A nanobody against a bacterial RidA family protein

Target, a bacterial RidA family protein: MLEHRNPRTLRQPTGTYSQVVTARGGTTVYVAGQVATDPSGAIVGEGDLGAQAGRVFANLRAALEAAGAAPSHVAKLTIYVVGLRAESRDLVNAELREMFGDRPPANTLLGVESLARPEYLLEIDAVAVLD

Starting nanobody (VHH): QVQLVESGGGLVQPGGSLRLSCAASGFTESLGMMNWYRQVPGQGLEWVTSITRGGYAVYADSVKGRFTVSRDNPKSTVSLQMNSLKPEDTGVYYCMARERTSPPPQHWGQGTQVTVSS

A model of the two together, with the target as the first chain:
């Protein structure tokens, strides 16, 4: 199903990610970018990256559940952080460990100037594969 | 209903130490991330540290190396050991915990005052 690989020809992960994830067959789930909003669209944790991160990962889990997926089905993440710095990277890594444990998806973590609305500090999209 | 109760605050001289504790009760499922925030005079609410259910801890740059967070899952407590305290660490310290549901409710304690002054 999913196979997590960290080939010796690459640097071993220094954070919460796998270098390579392969998937065979099944249903592919594409999850749109999740931001720190409640169902009414109101921001949760304005000005507070930690609170927004918590809500974004919760919204990611909710989106996966709606498709019948679990964190274990996630093959790839992309994480966008406004003003990325070591402190925010560490906080995101803690959230990743909380959600994915020791079998994290492949991941790209990058800093951006802004997201679709100025109050959004973090956004995550995902690709998951069901059996 | 979930309750979080902080304790251990007080007055301490610069360079001193304090240990804060936060006890959680009334939750229907196990708690996920547990967190410490502080309200610094003249500033907004500031994230201090978080600790995962598995014990992985992360810290704001301003406290890294001086503060250590730990948790005891059977007792539903999180502790914050604060060493080498500075006047800038003065504030009301709040414990925050999230349940592991979707969406995860957030619960806040009432806060405990930490004052670092000579």
């Amino acid at each position: 199903m999913l196979e997590h690989r960290n080939p010796r020809t690459l640097r071993q992960p220094t954070g919460t990610y796998s270098q390579v994830v392969t998937a065979r067959g099944g249903t592919t789930v594409y999850v749109a970018g999740q931001v720190a909003t409640d169902p009414s669209g109101a921001i949760v944790g304005e000005g507070d990256l930690g609170a927004q991160a918590g809500r974004v990962f919760a919204n990611l889990r909710a989106a996966l559940e709606a498709a019948g997926a679990a964190p274990s089905h996630v093959a790839k993440l992309t994480i966008y952080v406004v003003g990325l710095r070591a402190e925010s990277r560490d906080l995101v890594n803690a959230e990743l460990r909380e959600m994915f444990g020791d079998r994290p998806p492949a991941n790209t973590l990058l800093g951006v100037e802004s997201l679709a609305r100025p109050e959004y500090l973090l956004e995550i999209d995902a690709v998951a594969v069901l059996d | 209903q979930v309750q979080l109760v902080e304790s251990g605050g007080g007055l301490v001289q610069p360079g001193g130490s304090l240990r804060l504790s936060c006890a959680a009760s009334g939750f229907t499922e196990s708690l996920g991330m547990m967190n410490w925030y502080r309200q610094v005079p003249g500033q907004g609410l500031e994230w201090v540290t978080s600790i995962t259910r598995g014990g992985y801890a992360v810290y704001a740059d301003s406290v890294k190396g001086r503060f250590t967070v730990s948790r005891d899952n059977p007792k539903s407590t999180v502790s914050l050991q604060m060493n080498s305290l500075k006047p800038e660490d003065t504030g009301v310290y709040y414990c925050m915990a999230r349940e592991r549901t979707s969406p995860p409710p957030q619960h806040w304690g009432q806060g405990t005052q930490v004052t670092v002054s000579s």

The site is mostly helical, covering target residues between G50 and E65 and between E87 and E98, plus D48 and R85 in loops. Numbering runs sequentially along each chain, with no antibody scheme. All structures and binding changes here come from computer prediction, not from experiment. Each variant is made from, and compared with, the parent sequence, meaning the best design so far.

Q: What does V58->F in the binder's CDR2 do?

A: It brings a large predicted loss. Valine rests against target D90, L91 and A94, whereas the variant cannot be placed reliably. The ring may be too bulky for this spot.

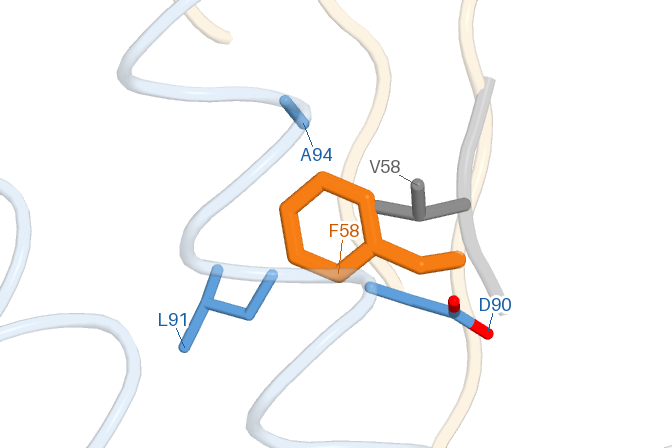
V58->F beside target D90, L91 and A94, with the old side chain gray, the new one orange and target residues blue. Here and below, any dashes link polar atoms that lie close in one sampled model; the description keeps to bonds found in a majority of the models.

Q: How about T52->F, also in CDR2?

A: The predicted loss is again large. Threonine lies against target A94 and E98, and phenylalanine leaves the binding mode uncertain. Such a close approach to the helix probably allows little extra volume.

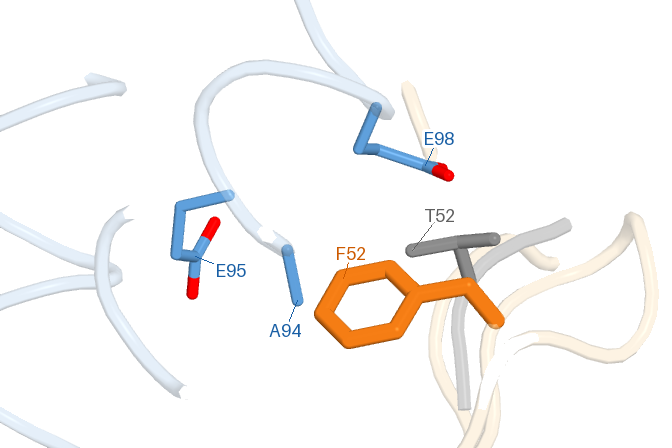
T52->F with target A94, E95 and E98.

Q: What follows from Q106->E in CDR3?

A: Predicted binding is essentially unchanged, and the parent stays. Glutamine only grazes target A51, and glutamate makes no lasting contact. Binder R98 loses its salt bridge to target E95, and binder Y37 its packing against target D48, without evident cost.

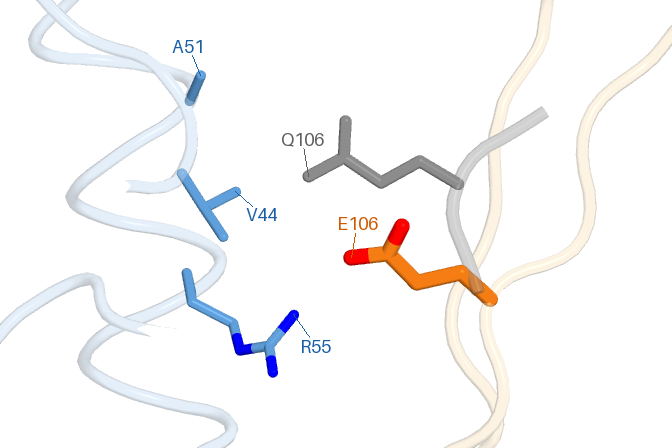
Q106->E with target V44, A51 and R55.

Q: What happens with R98->N in CDR3?

A: The result is a predicted loss. Arginine hydrogen-bonds to the backbone of target G54 and pairs with target E95. Asparagine, shorter and neutral, keeps neither contact. Since the previous variant tolerated losing the salt bridge, reach may matter as well as charge.

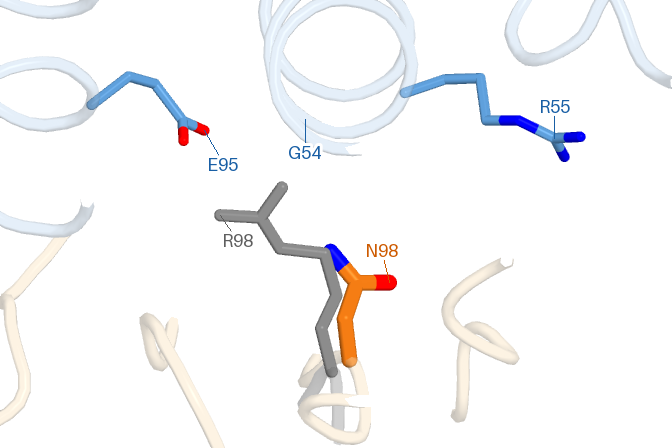
R98->N with target G54, R55 and E95.

Q: How do Y56->W in CDR2, with R98->Y and P103->V in CDR3, fare?

A: Together they give a large predicted loss, with no dependable arrangement of the complex. In the parent, Y56 covers target A94 and R97, R98 pairs with target E95, and P103 brushes target R55. No single substitution can be blamed.

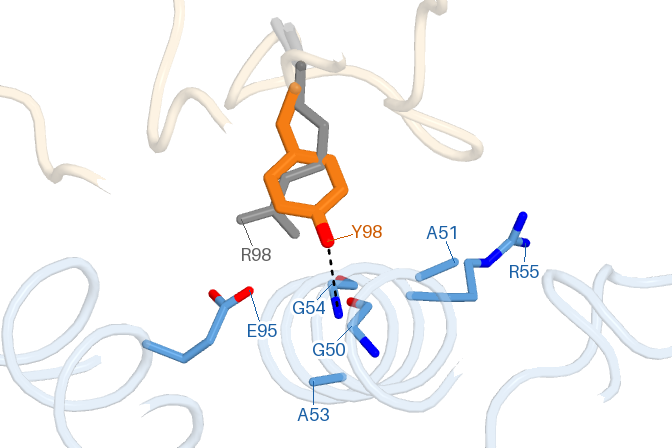
R98->Y with nearby target residues, including G54, R55 and E95.

Q: And T52->N, V58->H and R98->Y together?

A: A large predicted loss results, and the binder's position is unresolved. Both small side chains against target A94 grow, and the charge facing target E95 disappears. Any of these could contribute.

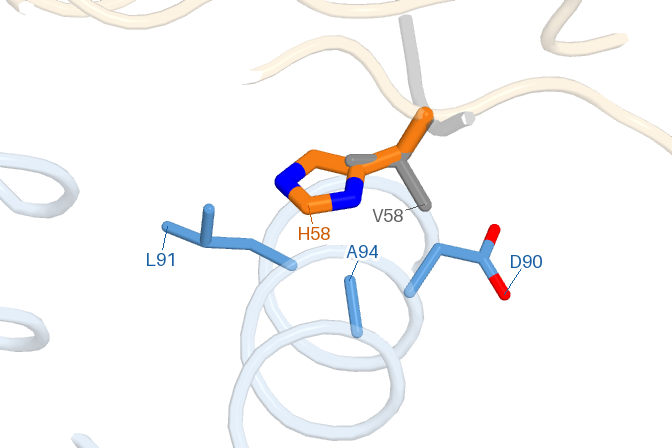
V58->H with target D90, L91 and A94.

Q: What is the effect of M33->K in CDR1?

A: The variant suffers a large predicted loss. Methionine nestles against target A94, E95 and E98, while lysine yields no trustworthy complex. Despite the nearby glutamates, this position seems to need nonpolar packing, perhaps because burying a charge is costly.

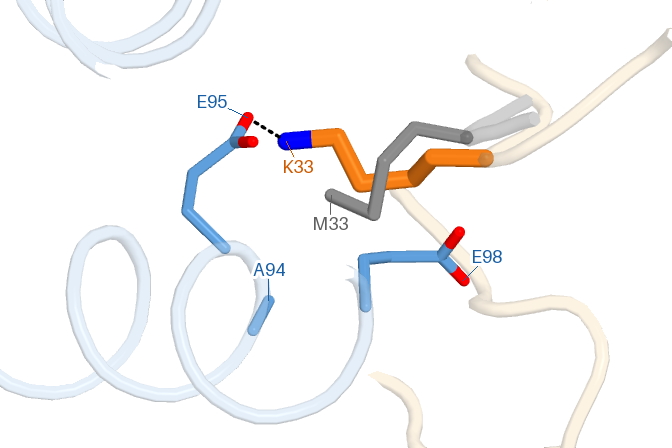
M33->K with target A94, E95 and E98.

Q: What about P103->T?

A: The prediction hardly moves, so proline stays. A glancing contact with target R55 is exchanged for an equally light one with target A62.

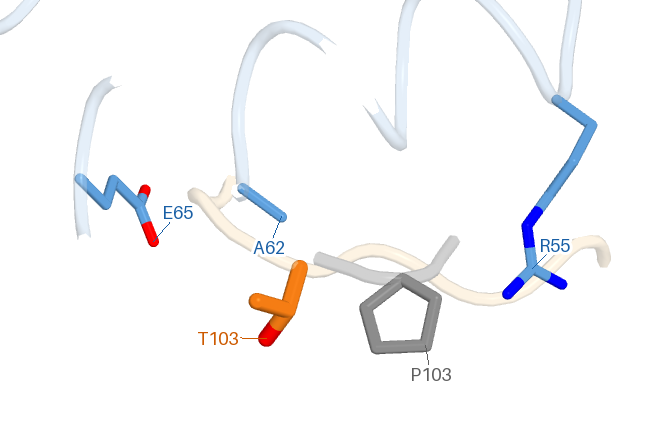
P103->T with target R55, A62 and E65.

Q: How does R53->V in CDR2 compare?

A: It is level with the parent in predicted binding and is not kept. The hydrogen bond to target E98 comes from the binder's backbone, so valine makes it too.

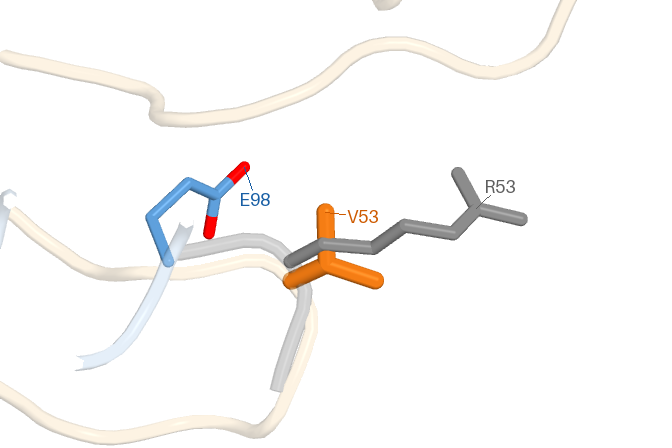
R53->V with target E98.

Q: What does P103->D do?

A: It gives a predicted gain and becomes the parent sequence. Where proline merely skims target R55, aspartate forms a salt bridge with it, and binder S102 settles against target A62. Neutral threonine brought no gain here, which suggests the negative charge helps.

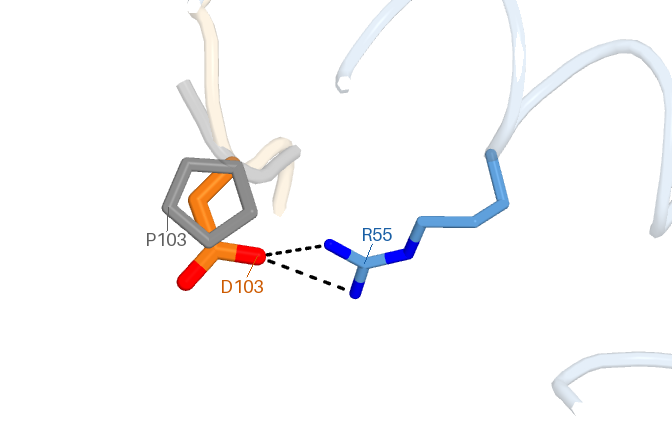
P103->D with target R55.

Q: What comes of Y56->K?

A: A large loss is predicted. Tyrosine lies across target A94 and R97, but the lysine variant has no well-defined placement. Lysine lacks the flat ring and would put a positive charge near that arginine, either of which may hurt.

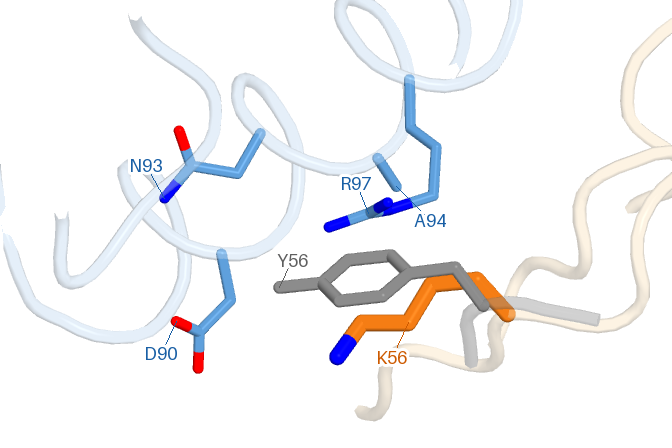
Y56->K with target D90, N93, A94 and R97.

Q: How do M33->I, Y59->I in CDR2 and R100->Q in CDR3 fare together?

A: Predicted binding holds steady, and the set is not adopted. Isoleucine 33 meets target A94, E95 and E98, where this parent's methionine meets only E98. Position 59 gives up a faint contact with target E87, while position 100 still skims target E98. Binder R53 gains a salt bridge to E98, but binder V58, K64 and S102 lose contacts with target A94, D90 and E65, respectively. These changes may cancel.

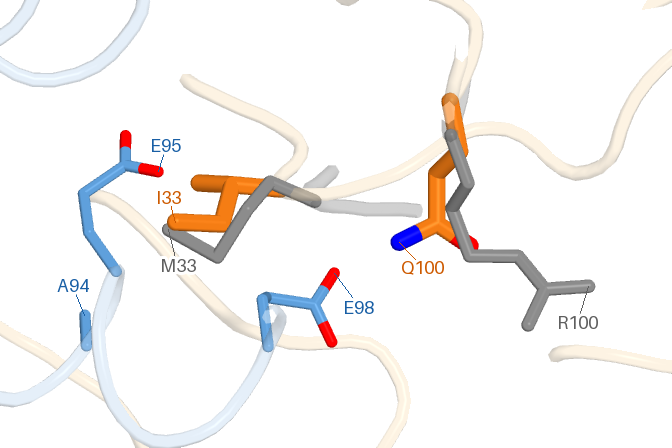
M33->I and R100->Q with target A94, E95 and E98.

Q: What about Y56->F, Y59->Q and R98->G?

A: This combination shows a large predicted loss and no reliable docking. It removes the hydroxyl from the ring over target A94 and R97, alters a marginal contact with target E87, and deletes the side chain paired with target E95. Their separate effects are unknown.

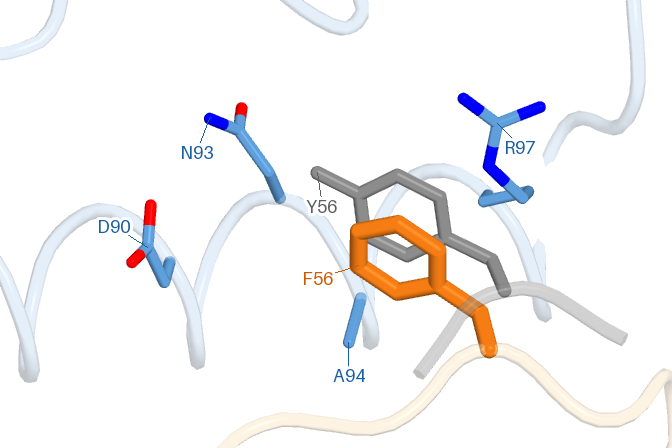
Y56->F with target D90, N93, A94 and R97.

Q: What happens with M33->I, Y59->I and, in the binder's CDR2, G54->D?

A: The outcome is a predicted gain, and all three enter the parent sequence. Glycine had no lasting contact, but aspartate forms a salt bridge with target R97. I33 again spans target A94, E95 and E98, and I59 stays clear of the target. Binder Y56 adds a hydrogen bond to target N93, while binder T52, V58 and K64 lose contacts with target E98, A94 and D90, respectively. The two isoleucines were neutral alongside R100->Q, so aspartate is the likeliest contributor, though it is never tested alone.

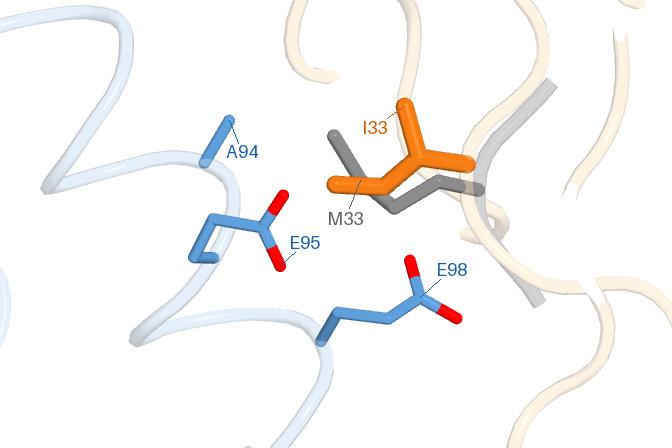
M33->I with target A94, E95 and E98.

Q: What is the effect of P104->A in CDR3?

A: Another predicted gain follows, and alanine is carried forward. Proline presses against target A58, whereas alanine only brushes A58 and R55. However, the backbones of binder R100 and D103 now hydrogen-bond to target R61 and R55, respectively. Removing the rigid proline may let the loop settle better.

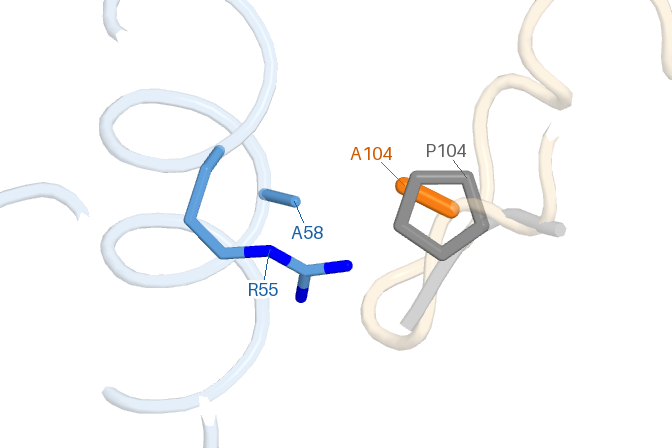
P104->A with target R55 and A58.

Q: How do Y56->A, T101->G and D103->T compare?

A: They produce a large predicted loss. Alanine 56 still touches target R97, as binder D54 does, but loses target A94 and the hydrogen bond to N93. Position 101 remains barely engaged. Threonine 103 lacks the backbone bond to target R55, and binder R100 lets go of target R61 and E98. Both CDR2 and CDR3 lose contacts, so the cause may be shared.

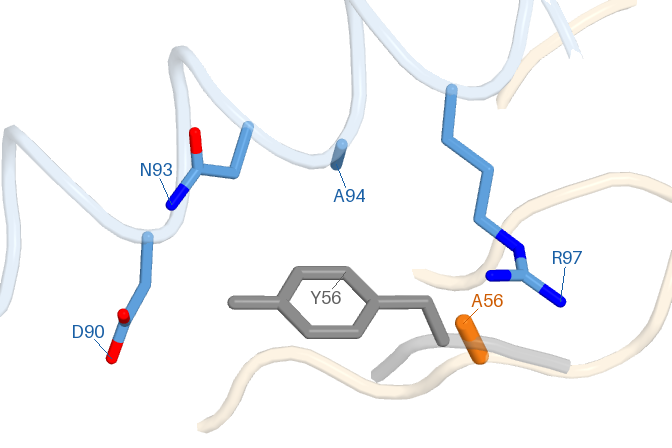
Y56->A with target D90, N93, A94 and R97.

Q: And G32->S in CDR1, with V58->T and D103->G?

A: The predicted loss is large. Position 32 grazes target E98 either way. Polar threonine 58 keeps target D90 but loses the hydrophobic L91. Glycine 103 detaches from target R55, and binder R100 again releases target R61 and E98. New bonds from binder Y37 and R53 to target A51 and E98, respectively, apparently do not compensate. The substitutions' effects cannot be separated.

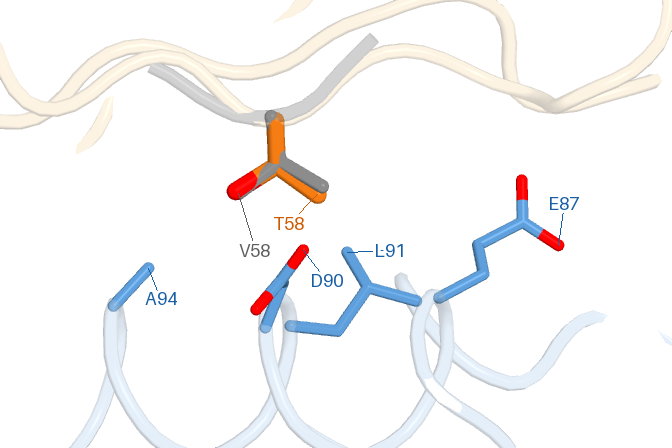
V58->T with target E87, D90, L91 and A94.

The best design overall carries M33->I, G54->D, Y59->I, P103->D and P104->A. It shows a large predicted gain over the start, with a confidently modelled interface.

Final sequence: QVQLVESGGGLVQPGGSLRLSCAASGFTESLGIMNWYRQVPGQGLEWVTSITRDGYAVIADSVKGRFTVSRDNPKSTVSLQMNSLKPEDTGVYYCMARERTSDAPQHWGQGTQVTVSS

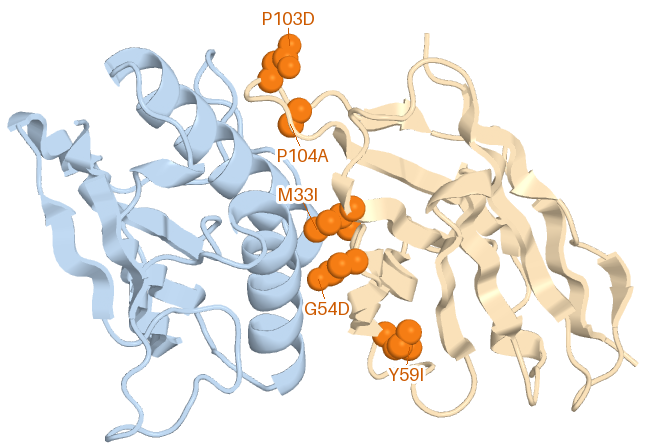
The final complex, with the target pale blue, the binder pale orange and side chains that differ from the start as orange spheres.

Q: What does this target want from a binder?

A: The predictions favor close packing around target L91 and A94: a nonpolar residue at binder 33, small side chains such as T52 and V58, and Y56, whose ring covers target A94 and R97 while it hydrogen-bonds to N93. Framework W47 against target E87 and L91, and Y37 bonded to target D48, also contribute contacts, though neither is varied.

Around this core, they favor complementary charges: aspartate at binder 103 near target R55, probably aspartate at binder 54 facing target R97, and the long arginine at binder 98 reaching target E95. Alanine is preferred to proline at binder 104, apparently helping the CDR3 backbone meet target R55 and R61. Binder positions 53 and 106 tolerate the substitutions tried.

The changes to avoid, on these predictions, are bulky rings at binder 52 or 58, lysine at 33 or 56, and shortening R98.